Interviewer: What is the target, and where does the binder sit?

Designer: It is a Rho-GAP domain-containing protein from Schistosoma, possibly just one domain of it. The site is mostly helical, with nonpolar patches and scattered charges, and a 79-residue minibinder meets it with three helices. All structures and binding effects here come from computer modelling, not measurement.

Interviewer: The target sequence is: MILFIIFIIIDNYSLNSEKWSLEVLTGALKLFFRELKEPLITFKIYPEVDQLLGDNDIAPDLKVIRMRELINSMPVPHINTSRIFFHHLYRVMQLSSINQMHSYNLAIVFGPSLIWPEVESVAYRALKSVQVPCIEYLLTHVEEIFGPVTPPPVIS

The starting binder is: MSEELRKILESYQADAEKDFNEALKEVQKNHPEVKNLEDAKELSKSGKISEEDKQAMLQMAVAILLAMITEKIVLRASR

Folding the sequences together gives this model.
């Protein structure tokens, strides 16, 4: 159902791009992520991601390696969708001087749609909310975690 | 629209097309008849899709939808 609705939006966008605001398109994407059986950042790695983000004693270079390992331990569809998602947002952030889209802003917008706990009792511990810190961290370290991003063409 | 901005948008669209084609290859593993977006739409209506197919088609949709979002963000910022 939700996948079919997104294809309808894509078709109508091609016919009349002004019909679909940024807010509508962003909302559709967030709804799609929320309607998955499991969040993009899976329940299995949620506690380890939370613990890693709160570890202030680990060396920064080792921390990003551990996060990459956690991300790559997810099922392949989750890894691939994450790569596509974070690669595109990384490109958006490269124009932050123009569009004012920074890792924190994007993490606030998307975090709740990408990661949440499986059980409500675990949600008490997540009152410090891993959603924004997790997505902000991933956006800050896109190339180390998801691989290199092709830079835009240089105009000389 | 400036020439620099146009080239940036074309680059983002090319990246989205690359991501779409990679996701299409994933769908084709179980559905080799699917060649394009219209075929993927027809498959999604059929109710014959596995969870693996759903995930691959999600990747296709995400690539396109993000390209649209990125275009809107860049155009809004350009005023």
């Amino acid at each position: 159902m939700i996948l079919f609705i997104i294809f309808i939006i894509i078709d109508n966008y091609s016919l009349n791009s002004e019909k679909w605001s940024l807010e509508v398109l962003t909302g559709a994407l967030k709804l799609f992520f929320r309607e998955l059986k499991e969040p993009l950042i899976t329940f299995k790695i949620y506690p380890e991601v939370d613990q890693l983000l709160g570890d202030n004693d680990i060396a920064p270079d080792l921390k990003v390696i551990r996060m990459r390992e956690l991300i790559n331990s997810m099922p392949v569809p989750h890894i691939n969708t994450s790569r596509i998602f974070f690669h595109h947002l990384y490109r958006v952030m490269q124009l932050s001087s123009i569009n004012q889209m920074h890792s924190y802003n994007l993490a606030i917008v998307f975090g709740p749609s990408l990661i949440w706990p499986e059980v409500e009792s675990v949600a008490y511990r997540a009152l410090k909310s891993v959603q924004v810190p997790c997505i902000e961290y991933l956006l800050t370290h896109v190339e180390e975690i998801f691989g290199p991003v092709t830079p835009p063409p240089v105009i000389s | 629209m400036s020439e620099e901005l146009r080239k940036i948008l074309e680059s983002y669209q090319a990246d989205a097309e690359k991501d779409f084609n990679e996701a299409l290859k994933e769908v084709q593993k179980n559905h080799p008849e699917v060649k394009n977006l219209e075929d993927a739409k027809e498959l999604s209506k059929s109710g014959k899709i596995s969870e693996e197919d759903k995930q691959a088609m999600l990747q296709m949709a995400v690539a396109i939808l993000l390209a649209m979002i990125t275009e809107k963000i860049v155009l809004r910022a350009s005023r």

What does K45F do in the binder's second helix?

Designer: K45F leaves predicted binding about the same. Lysine and phenylalanine both rest against the target's Phe4, so the ring finds no new partner. The starting design remains the current lead.

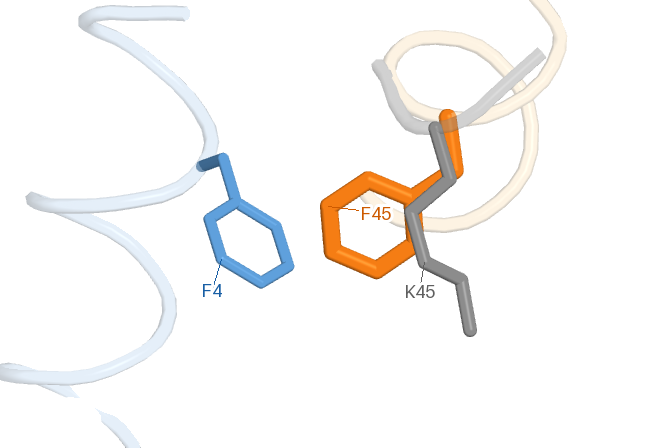
K45F beside the target's Phe4, with the old side chain gray, the new one orange and target residues blue. Throughout, dashed lines are the polar contacts of just the one model drawn; some don't hold up in repeat predictions, and the text doesn't count them.

Interviewer: And R76K, in the third helix?

Designer: R76K ranks about level and is not kept. Arginine touches the target's Leu22 and forms a salt bridge with Glu23, while lysine makes no steady contact. That bridge seems to contribute little.

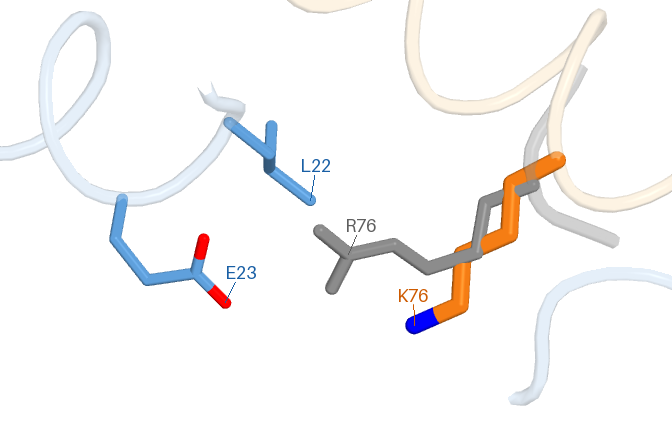
R76K with the target's Leu22 and Glu23.

Interviewer: What about Y12F, in the first helix?

Designer: With Y12F, predicted binding is much stronger. Tyrosine hydrogen-bonds to the backbone of the target's Arg91 and touches that residue and Leu95. Phenylalanine loses the bond but adds contacts with His88, Val92 and Pro152, and the binder's Leu66 and Thr70 gain hydrogen bonds to His88. Without its hydroxyl, the ring probably settles better into this largely nonpolar pocket. This becomes the current lead.

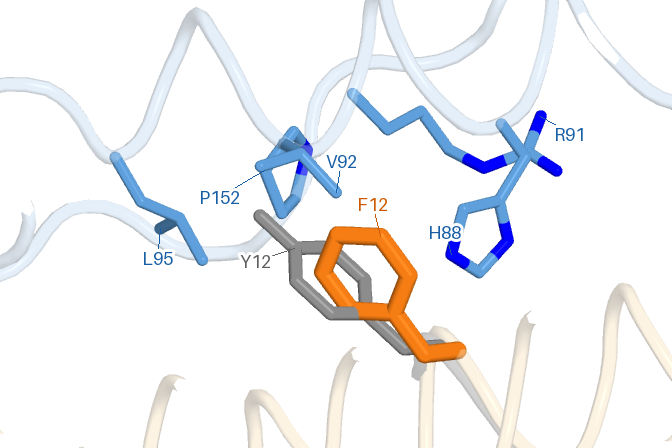
Y12F among the target's His88, Arg91, Val92, Leu95 and Pro152.

Interviewer: How does F12Y/M68L compare?

Designer: F12Y/M68L ranks far lower. Tyrosine regains its backbone bond but gives up the target's His88, Val92 and Pro152. In the third helix, leucine keeps methionine's contacts with the target's Tyr13 and Leu25 but misses Ile10. The reversal at 12 could explain the drop, leaving the effect of M68L unknown.

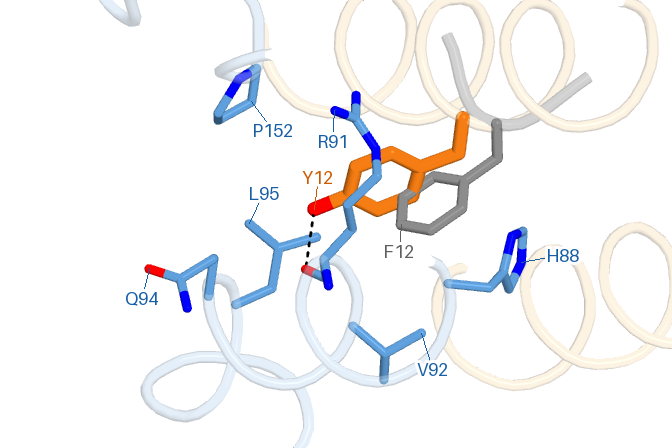
F12Y with the target's His88, Arg91, Val92, Leu95 and Pro152.

Interviewer: What happens with K54Y/A61S?

Designer: Computed binding holds about steady for K54Y/A61S, so neither is kept. Both third-helix positions retain their target partners, Leu3 for position 54 and Ile6 for 61.

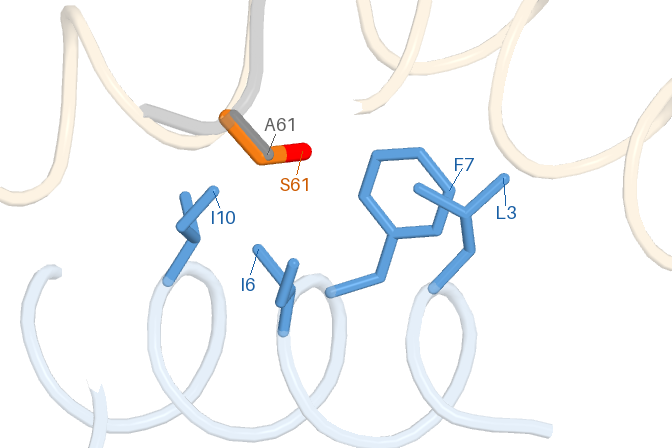
A61S near the target's Leu3, Ile6, Phe7 and Ile10.

Interviewer: And Q59T/L65Y, in the same helix?

Designer: Q59T/L65Y ranks higher and becomes the current lead. Glutamine lies against the target's Thr81 and Ile84, whereas threonine hydrogen-bonds to Thr81 and touches Asn80. Leucine at 65 meets the target's Ala28 and Leu29, while tyrosine spans Ile9, Leu25, Leu29 and Phe32 and hydrogen-bonds to the Leu25 backbone. Broader packing and new polar bonds plausibly help, but the credit cannot be divided.

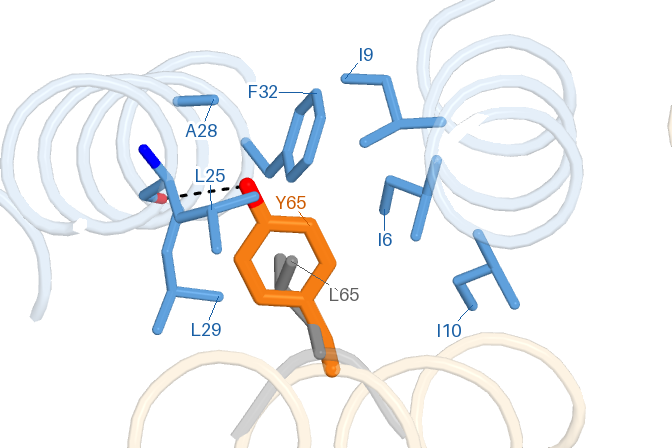
L65Y among the target's Ile9, Leu25, Ala28, Leu29 and Phe32.

Interviewer: What does K41F do in the second helix?

Designer: K41F sends computed binding sharply down. Lysine runs along the target's Phe4 and Phe7 and forms a salt bridge with Asp11. Phenylalanine touches Leu3, Ile6, Phe7 and Ile10 but cannot pair with the acid. The new nonpolar contacts apparently do not replace that charge.

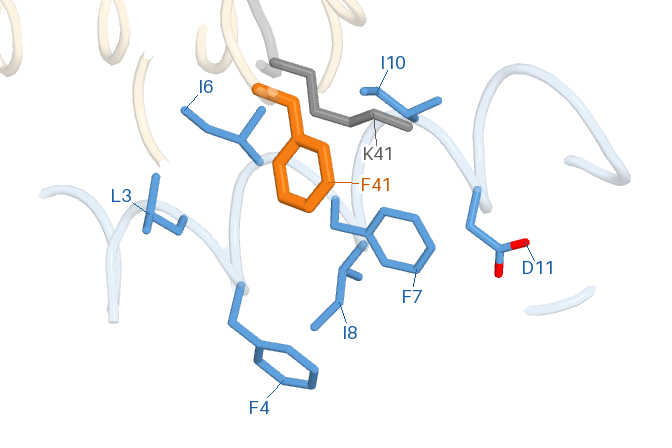
K41F near the target's Leu3, Phe4, Ile6, Phe7, Ile10 and Asp11.

Interviewer: How about I69A?

Designer: Predicted binding is much weaker with I69A. This third-helix isoleucine nestles against the target's Leu25 and Leu29, while alanine only grazes Leu22 and Leu25. The smaller side chain probably leaves a hydrophobic gap.

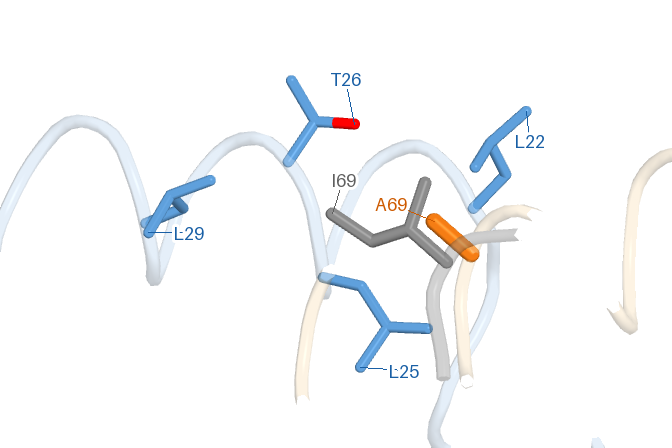
I69A with the target's Leu22, Leu25 and Leu29.

Interviewer: And I64V/E71F, also in the third helix?

Designer: I64V/E71F ranks well below the current lead. Valine keeps isoleucine's contact with the target's Ile10. Glutamate at 71 hydrogen-bonds to the target's Tyr13, but phenylalanine meets Leu15 and Asn16 instead. The lost bond is a plausible cause, though neither substitution appears alone.

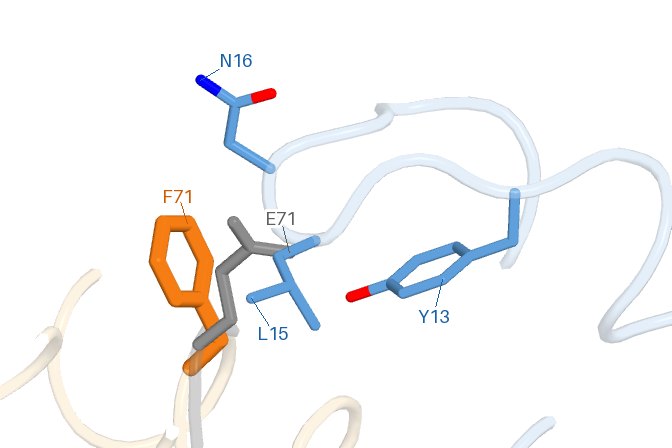
E71F near the target's Tyr13, Leu15 and Asn16.

Interviewer: What about the neighbouring K72A?

Designer: Computed binding goes down steeply with K72A. Lysine lies along the target's Tyr13 and Leu22 and hydrogen-bonds to the backbone at Ser17 and Trp20. Alanine retains only Leu22. The site seems to need a long side chain whose tip can donate hydrogen bonds.

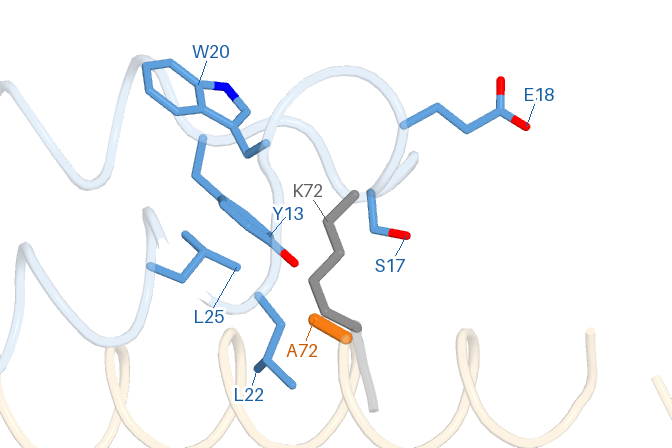
K72A with the target's Tyr13, Ser17, Trp20 and Leu22.

Interviewer: How does K41W/Q55W fare?

Designer: K41W/Q55W makes predicted binding much weaker. Tryptophan at 41 keeps only the target's Phe7, losing Phe4 and the Asp11 salt bridge. At 55, in the third helix, tryptophan adds the target's Leu36, His78 and Thr81 to glutamine's contact with Pro77. The drop echoes K41F, though Q55W cannot be judged separately.

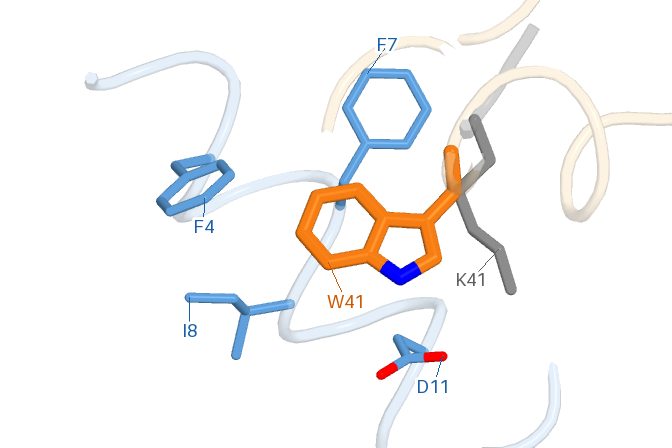
K41W with the target's Phe4, Phe7 and Asp11.

Interviewer: And A63E/Y65T, in the third helix?

Designer: A63E/Y65T ranks far lower. Alanine just brushes the target's Ile84, and glutamate presses a charged side chain against it. Threonine at 65 loses tyrosine's backbone bond and scarcely reaches the target's Leu25, Leu29 and Phe32. Either the misplaced charge or the vacated space could be responsible.

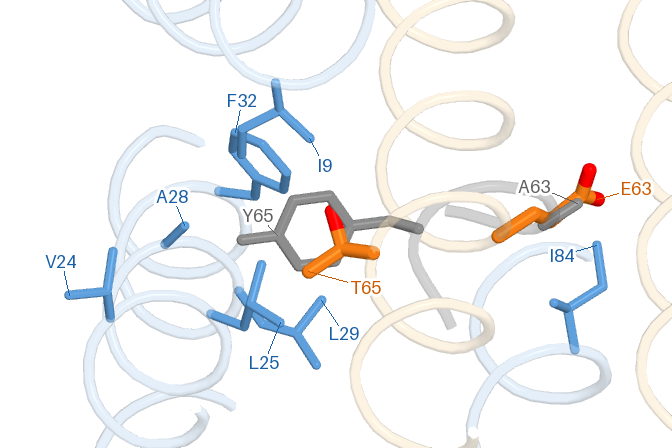
Y65T and A63E with the target's Leu25, Leu29, Phe32 and Ile84.

Interviewer: What does I69Y do?

Designer: With I69Y, computed binding goes down a long way. Tyrosine leaves isoleucine's target partners, Leu25 and Leu29, for Leu22, Thr26 and Phe110. Taken with I69A, this suggests a space suited to a medium-sized aliphatic side chain.

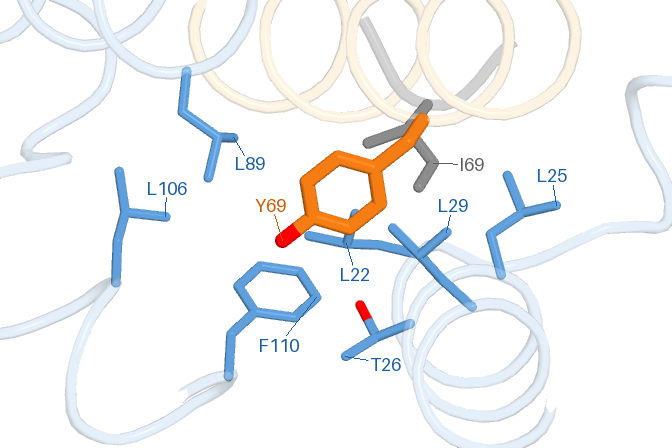
I69Y among the target's Leu22, Leu25, Thr26, Leu29 and Phe110.

Interviewer: What about K7N/L66N?

Designer: Predicted binding is far weaker for K7N/L66N. Position 7, in the first helix, only skims the target's Pro153 either way. In the third helix, Leu66 fits against the target's Ile84, Phe85 and His88. Asparagine still touches His88 and hydrogen-bonds to the Ile84 backbone, but loses Phe85. Lost hydrophobic packing is the likelier cause, though it is not isolated.

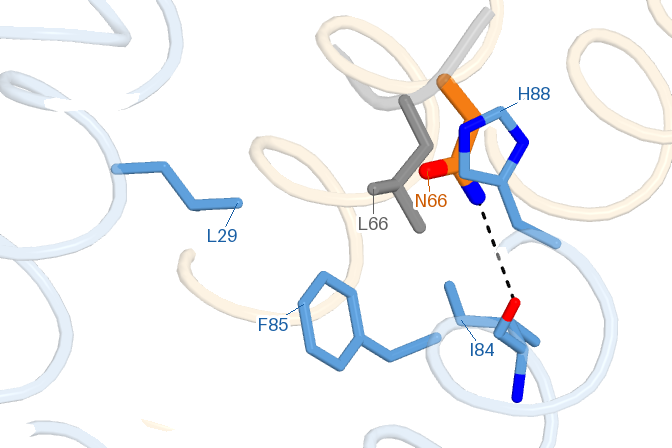
L66N with the target's Ile84, Phe85 and His88.

Interviewer: And E52S/A63R, in the third helix?

Designer: E52S/A63R ranks much lower. Beforehand, the binder's Glu52 and Ala63 only graze the target's Pro77 and Ile84, respectively. The variant cannot be placed reliably on the target, so there are no new contacts to interpret. Arginine might crowd Ile84, but that is conjecture.

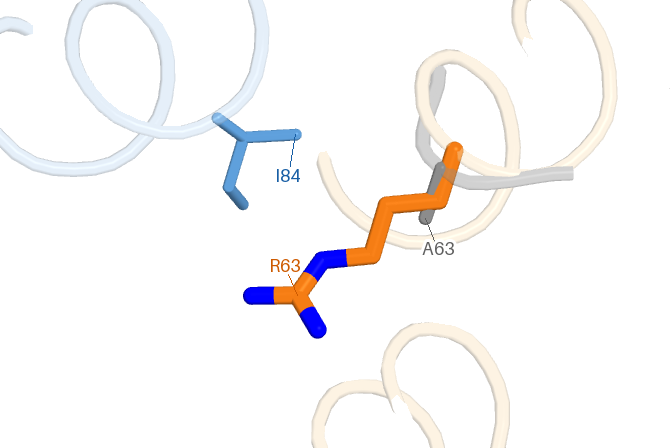
A63R beside the target's Ile84.

Interviewer: How does E52K compare?

Designer: E52K leaves computed binding essentially unchanged and is not kept. Glutamate's faint touch on the target's Pro77 disappears, and lysine has no lasting partner. This tolerance of charge reversal points suspicion toward A63R in the previous variant.

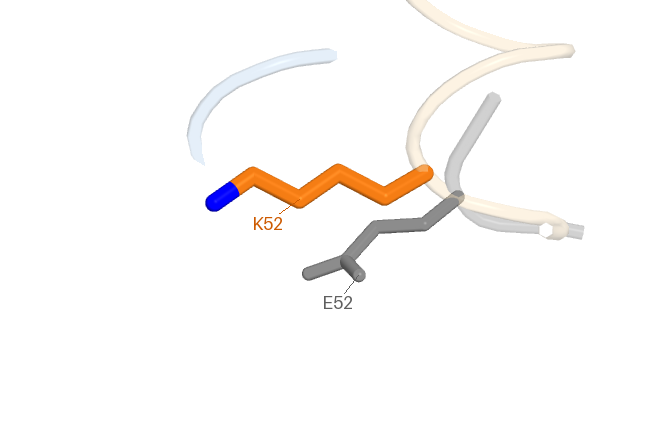
E52K, with no target residue close enough to be drawn.

Interviewer: What happens with D19M, in the first helix?

Designer: D19M ranks far below the current lead. Aspartate and methionine both contact the target's Ile84, and the binder's Leu58 loses touch with the target's Leu3. These contacts do not explain so large a drop.

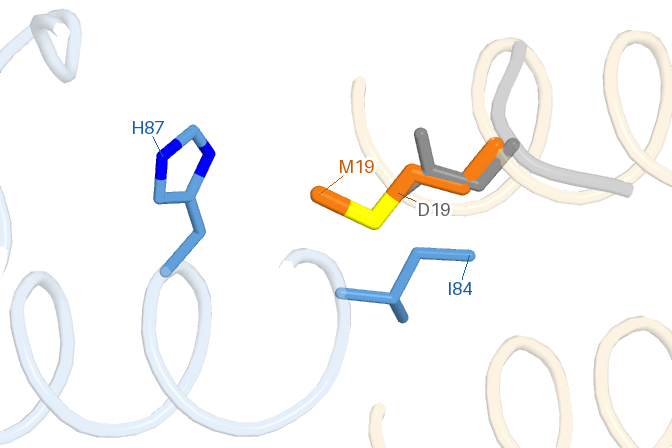
D19M near the target's Ile84 and His87.

Interviewer: Which design comes out best overall?

Designer: The one carrying Y12F/Q59T/L65Y. Its predicted binding is much stronger than the starting design's, and its interface is modelled with confidence.

Its sequence is: MSEELRKILESFQADAEKDFNEALKEVQKNHPEVKNLEDAKELSKSGKISEEDKQAMLTMAVAIYLAMITEKIVLRASR

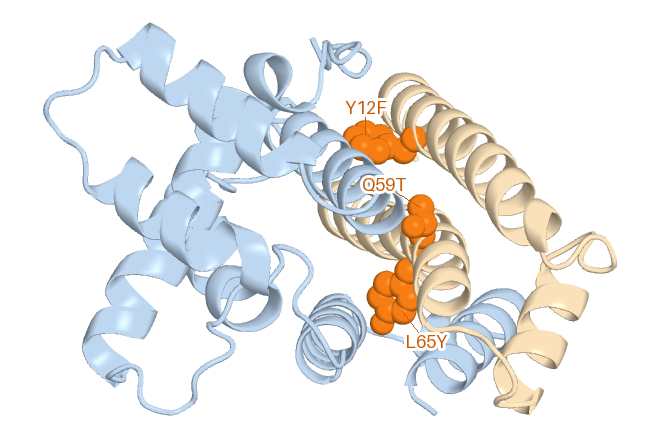
The final complex, with the target pale blue, the binder pale orange and side chains that differ from the start as orange spheres.

Interviewer: So what does this target want from a binder?

Designer: The predictions favor well-fitted nonpolar side chains: Phe12 in the pocket around the target's Val92 and Leu95, Ile69 against Leu25 and Leu29, and probably Leu66 against Phe85. They also favor Tyr65 and Thr59 together, combining packing with hydrogen bonds.

The favored polar anchors are Lys41 for the target's Asp11, Lys72 for the backbone at Ser17 and Trp20, and possibly Glu71 for Tyr13. Asp19 is worth keeping, for unclear reasons, while binder positions 45, 52 and 76 tolerate the substitutions tried singly there.

The predictions argue against tyrosine at 12, aromatics at 41, alanine at 72, a much smaller or larger side chain at 69 and, less certainly, large charged residues at 63.